Minibinder designs against a Helicobacter felis protease

The target is a putative hydrogenase maturation protease from Helicobacter felis, possibly one domain of it.

Target sequence: MDILVLGVGNILLGDEGVGVHLCNQLAHNYAFDYPHKLEFMDGGTMAQALIPWIVEYDKVLILDCVSVANARVGEVFCFDFESIPPEITWAGSAHEVEMLQTLRLTALMGDLPPTTIIGLVPSIVQEHTTFELSAEMLQGAQVARDCALEILSKWGVRISAKANAQSLTEIAQHSYRMAL

Starting binder, 65 residues: PKSFEESKEELVELFERIAKGDENLSLAFVYEDEEGDIVELKAFYDEDGEVQVETEIYPNRRRRQ

Predicted complex (target, then binder):
Amino acid sequence: MDILVLGVGNILLGDEGVGVHLCNQLAHNYAFDYPHKLEFMDGGTMAQALIPWIVEYDKVLILDCVSVANARVGEVFCFDFESIPPEITWAGSAHEVEMLQTLRLTALMGDLPPTTIIGLVPSIVQEHTTFELSAEMLQGAQVARDCALEILSKWGVRISAKANAQSLTEIAQHSYRMAL
Amino acid sequence: PKSFEESKEELVELFERIAKGDENLSLAFVYEDEEGDIVELKAFYDEDGEVQVETEIYPNRRRRQ
Repeated sequence: MDILVLGVGNILLGDEGVGVHLCNQLAHNYAFDYPHKLEFMDGGTMAQALIPWIVEYDKVLILDCVSVANARVGEVFCFDFESIPPEITWAGSAHEVEMLQTLRLTALMGDLPPTTIIGLVPSIVQEHTTFELSAEMLQGAQVARDCALEILSKWGVRISAKANAQSLTEIAQHSYRMAL
Repeated sequence: PKSFEESKEELVELFERIAKGDENLSLAFVYEDEEGDIVELKAFYDEDGEVQVETEIYPNRRRRQ
């Protein structure tokens, strides 16, 4: 059973990059013992490029932002792709609209592997770039990280923490600097 | 399909382990039940620091027949 952990988002827009930052943090801070393929991938904002990757795996975990009516910034939702509740709008930006459409088409063709989403509710960044995550998102990201670890453990991955763990803020700052 | 009681027990156990009494945190599980309805369970701490689970049920969304 090959596993893909896919981070999605725009790292130039604060909270909207949290899925990428969490994916990178998981890959950096933890050692994974798994007898099959386990890959961590920065999907960024290019939904069309994701199809060849996603269909090659047997299980997919996506980390991204969601828009939820009346939810607070930093709330965390864990759901299967086929179980999206009506109040969750995963298409809060153009890249998420394209990804959702691509995933739906892939599922209709019968090629979509079991896909779990961990969605976090972001603070919306206005007309400037930033790597900074809101205080609420930093809190929610801890819940999302531990939820992701639990899911991977249930899928058969043994996980241990590394000595040189970085905070999510440190991960975000590094990624943002490299993107400039 | 997942049972309501199993999903609720899993959510509470995980949430307590992760949140450790932090009143600012919540975690929601969303799943399809035996009848095909979408169930959302949200765990959080109430004013007294006790875990509560709020439930929302969305009627069965028709699959193409």

The target's site comprises a strand (Glu75 to Asp80), the following loop (Ser83 to Ile88) and a helical face (Gln139 to Lys154). The binder's first strand pairs with target Val76 and Cys78 through backbone hydrogen bonds, while its helix meets the helical face. All structures and binding effects here are computed predictions, not measurements. Replacements are always in the binder, and the starting sequence is the first working design.

Design 1. Glu10 to Lys, Glu32 to Asn and Glu40 to Asp. Glu10 forms a salt bridge with target Lys154, while the other two graze target Ser83 and Phe77/Pro85, respectively. Bearing these replacements, the binder is predicted to bind less strongly. No reliable pose emerges. Lys10 may repel Lys154, though its effect is not isolated.

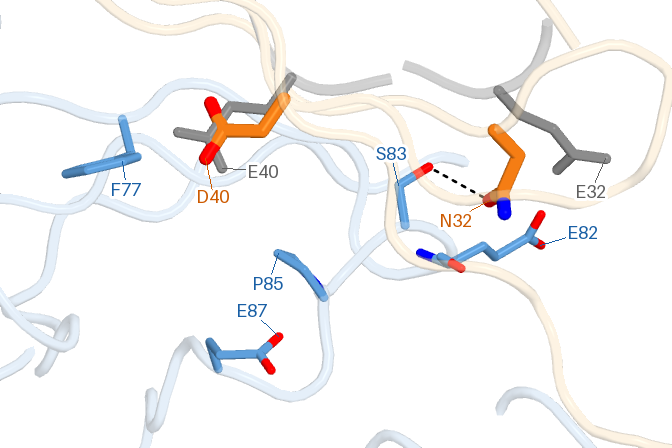
Glu32 to Asn and Glu40 to Asp near target Phe77, Ser83 and Pro85, with old side chains gray, new ones orange and target residues blue. Throughout, dashed lines are the polar contacts of just the one model drawn; a bond that most other predictions lack is treated as absent in the text.

Design 2. Ile38 to Met, in the second strand, where Ile rests on target Ser83 and Pro85. It seems that Met, placed in the working design, is unfavorable to predicted binding. It keeps only Ser83, suggesting that branched Ile covers the proline ring better.

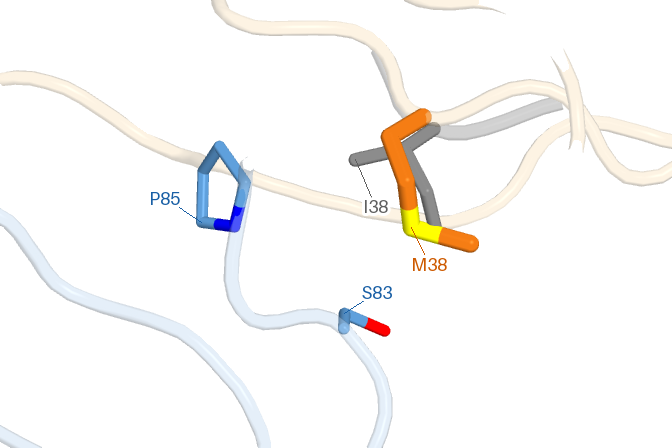
Ile38 to Met beside target Ser83 and Pro85.

Design 3. Leu25 to Met, Ser26 to Asp and Val30 to Leu. Loop residue Leu25 contacts target Gln139 and Val143, and Ser26 brushes target Glu75 and its surroundings. Val30 pairs with target Cys78 and touches Phe79 and Pro85. The computed verdict is strongly unfavorable. The complex cannot be placed confidently. Acid near Glu75, or losing Val's strand-favoring beta branch, could be responsible.

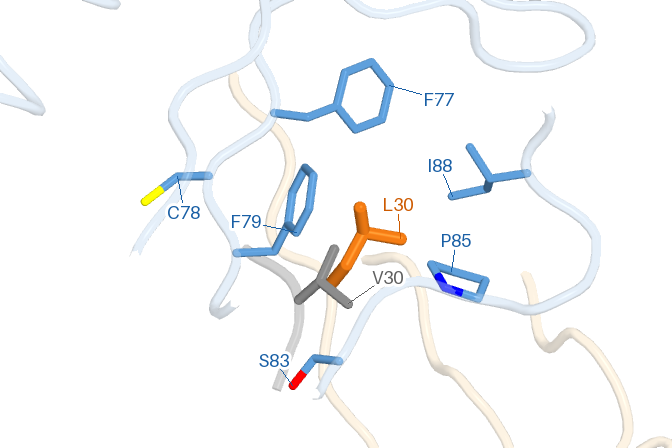
Val30 to Leu near target Cys78, Phe79 and Pro85.

Design 4. Glu40 to Leu, in the second strand, where Glu only skims target Phe77 and Pro85. With Leu, the binder is predicted to bind much more strongly. Leu40 packs against Phe77, probably covering the ring without the cost of burying a charge. This becomes the working design.

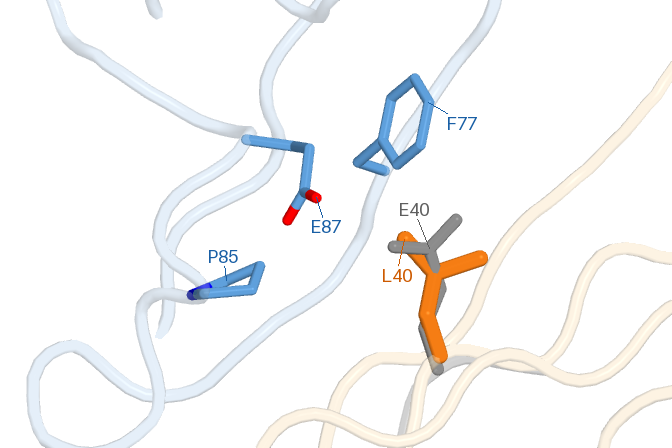
Glu40 to Leu beside target Phe77 and Pro85.

Design 5. Phe29 to Ser, in the first strand, where Phe lies against target Cys78. This appears inconsequential for predicted binding. Ser29 touches target Phe77 instead, but the binder docks differently, so the tie does not show that Phe is dispensable in the original pose. Phe29 stays.

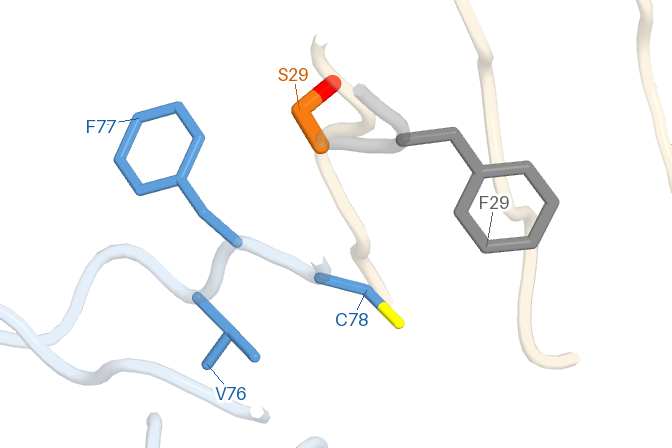
Phe29 to Ser near target Phe77 and Cys78.

Design 6. Glu10 to Ala, Asn24 to Glu and Leu27 to Met. Glu10 pairs with target Lys154, Asn24 grazes target Arg72 and Gln139, and Leu27 sits against target Val76 and Val143. The computed verdict is strongly unfavorable. The pose shifts, the salt bridge disappears, and Met27 trades Val76 for target Cys147, while Glu24 remains peripheral. These losses may outweigh relief of a repulsion between binder Lys2 and Lys154.

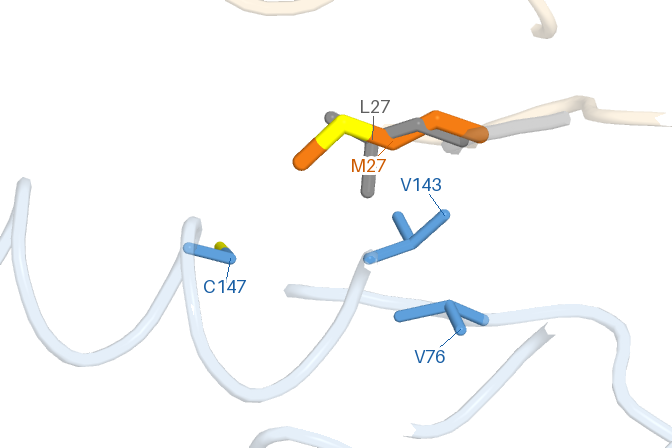
Leu27 to Met among target Val76, Val143 and Cys147.

Design 7. Leu27 to Tyr alone, at the same contact with target Val76 and Val143. Bearing Tyr, the binder is expected to bind far less strongly. No dependable pose is found. The space between the target's strand and helix probably cannot accommodate a large ring with a hydroxyl.

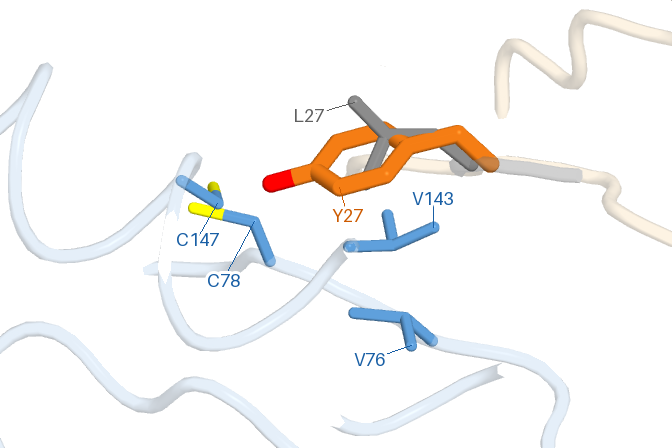
Leu27 to Tyr, laid onto the earlier pose, near target Val76 and Val143.

Design 8. Leu14 to Tyr, Ile18 to Asn and Leu40 to Phe. In the binder's helix, Leu14 touches target Glu150 and Ile18 touches target Val143 and Asp146. Leu40 covers target Phe77. The combination seems highly unfavorable to predicted binding. In a different pose, Tyr14 reaches target Val68, Asn70, Ala71 and Phe77, Asn18 bonds to the target backbone at Glu87 and Ile88, and Phe40 meets target Cys78 and Cys147. These contacts apparently cannot replace the original aliphatic packing.

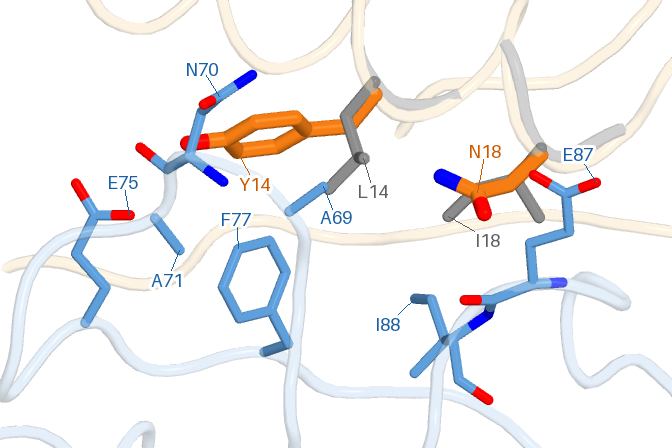
Leu14 to Tyr and Ile18 to Asn, with the old binder laid onto the new pose, near target Asn70, Phe77, Glu87 and Ile88.

Design 9. Glu32 to Leu, in the first strand, where Glu is in marginal contact with target Ser83. The modelled verdict is neutral. Leu32 is equally marginal, although binder Val30 now reaches Ser83. The position probably offers little surface to bury, and Glu32 stays.

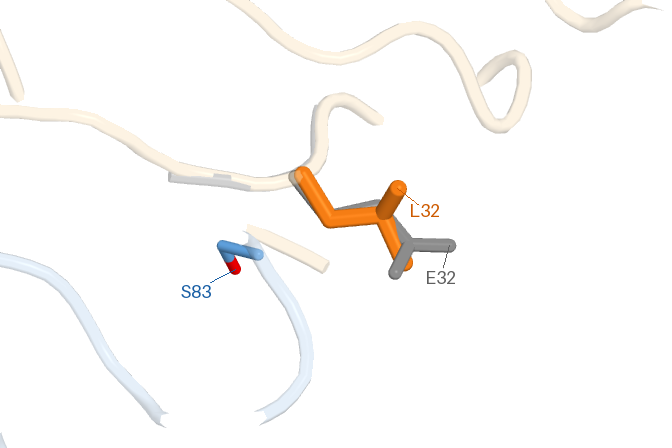
Glu32 to Leu beside target Ser83.

Design 10. Ile18 to His, Phe29 to Trp and Tyr58 to Met. Ile18 contacts target Val143 and Asp146, and Phe29 target Cys78. Third-strand Tyr58 lies along target Pro85 to Glu87, hydrogen bonding to the latter. So changed, the binder is predicted to bind far less strongly. Its placement is uncertain, and with three packing residues altered, none can be singled out.

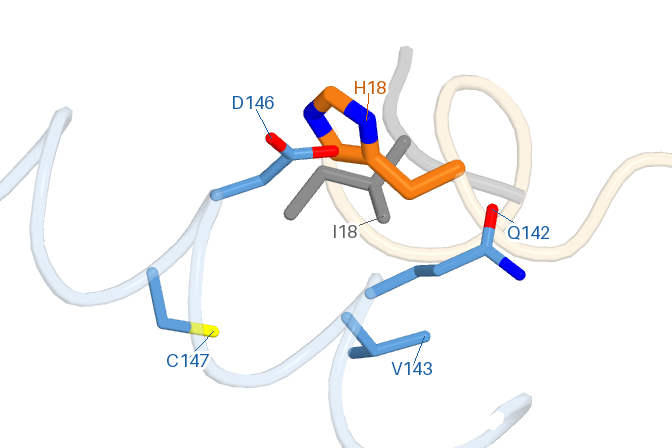
Ile18 to His near target Val143 and Asp146.

Design 11. Leu14 to Arg, Asn24 to Glu and Val30 to Tyr. Leu14 rests on target Glu150, Asn24 skims target Arg72 and Gln139, and Val30 faces target Phe79 and Pro85. The set appears very unfavorable to computed binding. No convincing pose results. Tyr30 may crowd the paired strands, though either new charge could contribute.

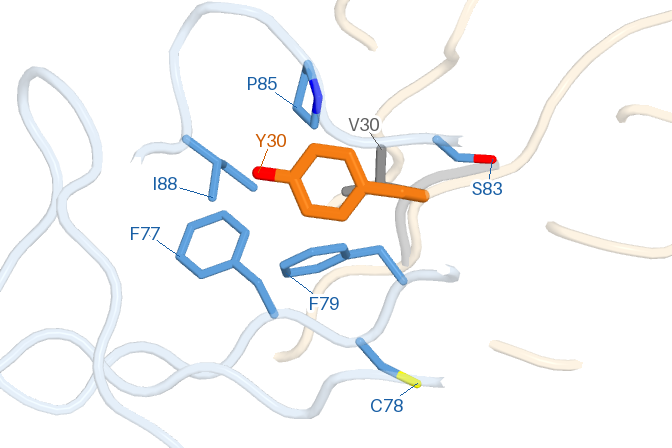
Val30 to Tyr, laid onto the earlier pose, near target Phe79 and Pro85.

Design 12. Leu25 to Val, Val30 to Ile and Arg62 to Glu. Leu25 contacts target Gln139 and Val143, Val30 contacts target Cys78, Phe79 and Pro85, and Arg62 has no lasting partner. The predicted verdict is favorable. Val25 keeps both contacts, Glu62 stays free, and Ile30 retains the pairing and Phe79 while reaching target Ile88 in place of Pro85. Binder Lys2 leaves target Lys154, while binder Tyr58 loses target Pro86 and its hydrogen bond to Glu87. Ile's extra carbon on a beta-branched frame may help, but credit cannot be divided. All three are carried forward.

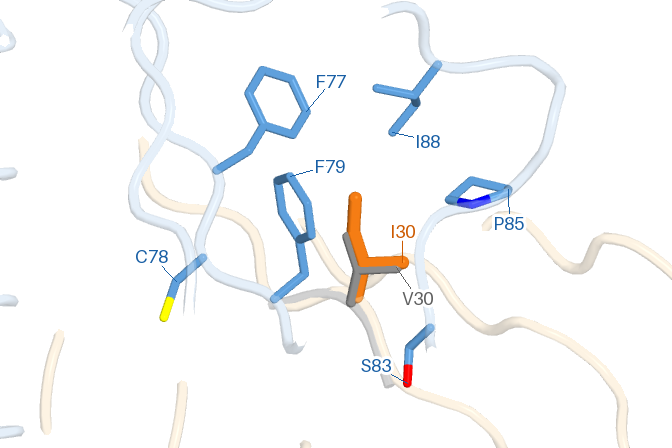
Val30 to Ile among target Phe79, Pro85 and Ile88.

Design 13. Asp22 to Asn, Tyr31 to Phe and Tyr58 to Trp. Loop residue Asp22 has no steady partner, Tyr31 grazes target Ser83, and Tyr58 lies on target Pro85 and Glu87. Bearing these, the binder is predicted to bind more strongly. Asn22 gains a hydrogen bond to target Gln139, a plausible contributor, while Phe31 and Trp58 repeat their predecessors' contacts. This becomes the working design.

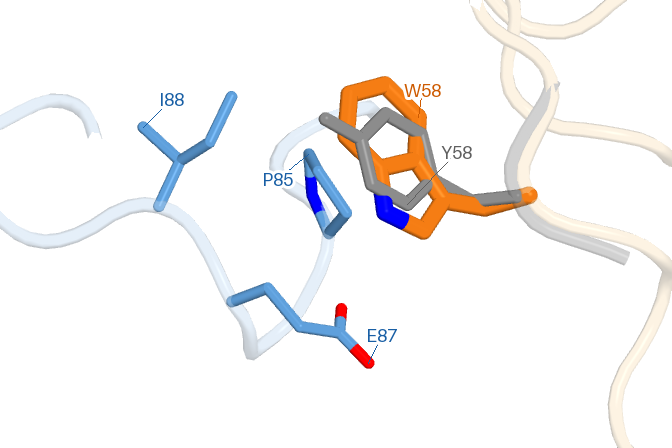
Tyr58 to Trp beside target Pro85 and Glu87.

Design 14. Trp58 back to Tyr, where Trp covers target Pro85 and Glu87. The reversal seems inconsequential for predicted binding. Tyr makes the same contacts, though binder Asn24 stops packing against target Gln139. Either ring apparently serves, pointing to Asn22 or Phe31 for the preceding gain. Trp58 stays.

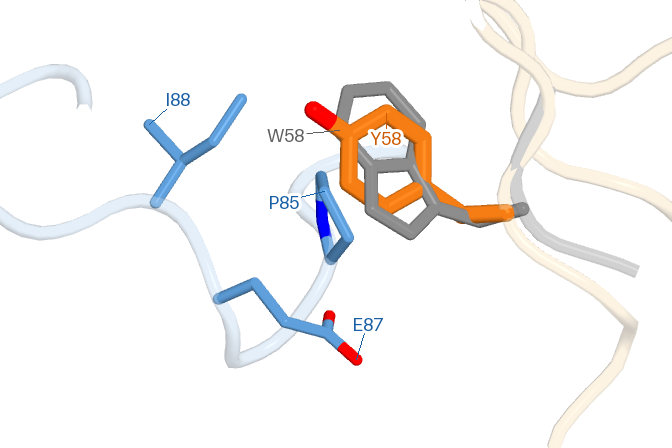
Trp58 to Tyr beside target Pro85 and Glu87.

Design 15. Asn24 to Glu, Ser26 to Ala and Arg61 to Pro. Asn24 leans on target Gln139, Ser26 brushes target Glu75, Val76 and Val143, and Arg61 grazes target Pro86. The computed verdict is strongly unfavorable. The binder docks differently, with Glu24 and Ala26 making backbone hydrogen bonds to target Ser83 and Pro61 left free. The replacements may disturb the loop leading into the pairing strand.

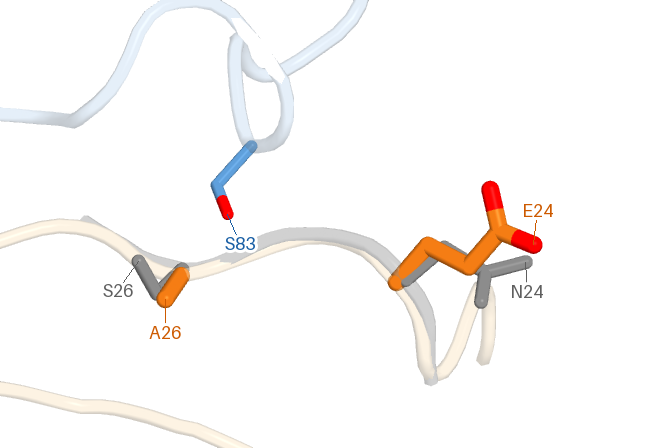
Asn24 to Glu and Ser26 to Ala near target Ser83, with the old binder laid onto the new pose.

Design 16. Val25 to Ile, Ala28 to Asn and Ile30 to Met. Val25 touches target Gln139 and Val143. Ala28 pairs with target Val76 and Cys78 beside Phe77, and Ile30 pairs with Cys78 amid target Phe79, Pro85 and Ile88. With these, the binder is expected to bind far less strongly. No trustworthy pose remains. Polar Asn28 or unbranched Met30 may disrupt the strand pairing.

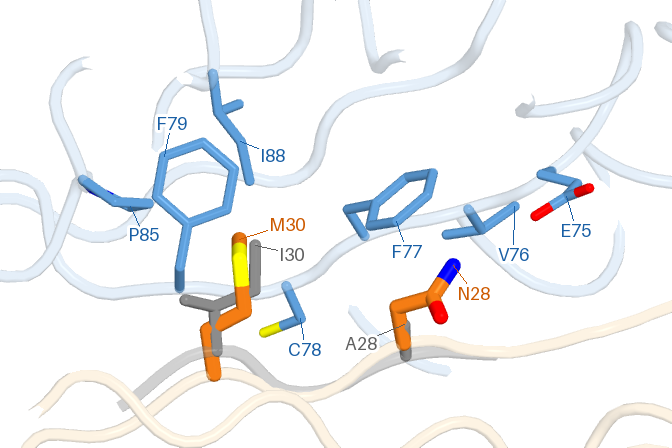
Ala28 to Asn and Ile30 to Met, laid onto the earlier pose, along target Val76 to Phe79.

Design 17. Glu32 to Tyr, where Glu just reaches target Ser83. This appears to leave predicted binding about unchanged. Tyr32 packs against target Glu82 and Ser83 and bonds to the Glu82 backbone, and binder Ile30 gains Ser83. However, binder Ile38 loses Ser83 and the salt bridge from Glu10 to target Lys154 disappears, so the changes may cancel. Glu32 stays.

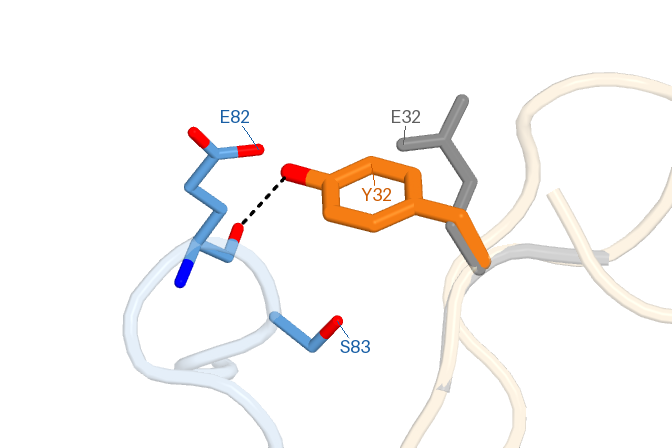
Glu32 to Tyr beside target Glu82 and Ser83.

Design 13 is the best overall, with a confidently modelled interface and predicted binding far better than at the start. It carries Asp22 to Asn, Leu25 to Val, Val30 to Ile, Tyr31 to Phe, Glu40 to Leu, Tyr58 to Trp and Arg62 to Glu.

Final sequence: PKSFEESKEELVELFERIAKGNENVSLAFIFEDEEGDIVLLKAFYDEDGEVQVETEIWPNRERRQ

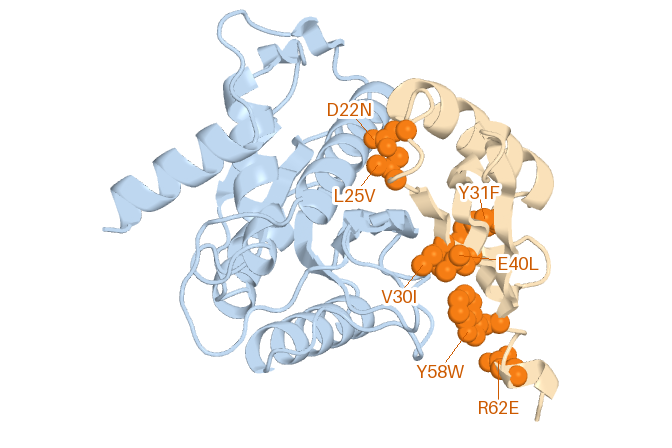
The final complex, with the target pale blue, the binder pale orange and side chains that differ from the start as orange spheres.

The predictions favor a binder that pairs with target Val76 and Cys78 through a small Ala28 and a beta-branched residue at 30, flanked by aliphatic side chains. Leu40 on target Phe77 is the clearest gain, and single replacements support keeping Leu27 against target Val76 and Val143 and Ile38 on target Pro85. Either Tyr or Trp serves at binder position 58, while position 32 is tolerant.

The favored design also covers the target's helical face with Leu14, Ile18 and Val25, and hydrogen bonds to target Gln139 through Asn22. Binder Glu10, Arg17 and Lys42 complement target Lys154, Glu150 and Glu75, respectively. These contacts are not tested individually.

The predictions argue against Tyr at binder position 27, Met at 38 and leaving an acid at 40. Glu at 24, polar residues at 18 and Leu, Met or Tyr at 30 also merit caution, though they appear only in combinations.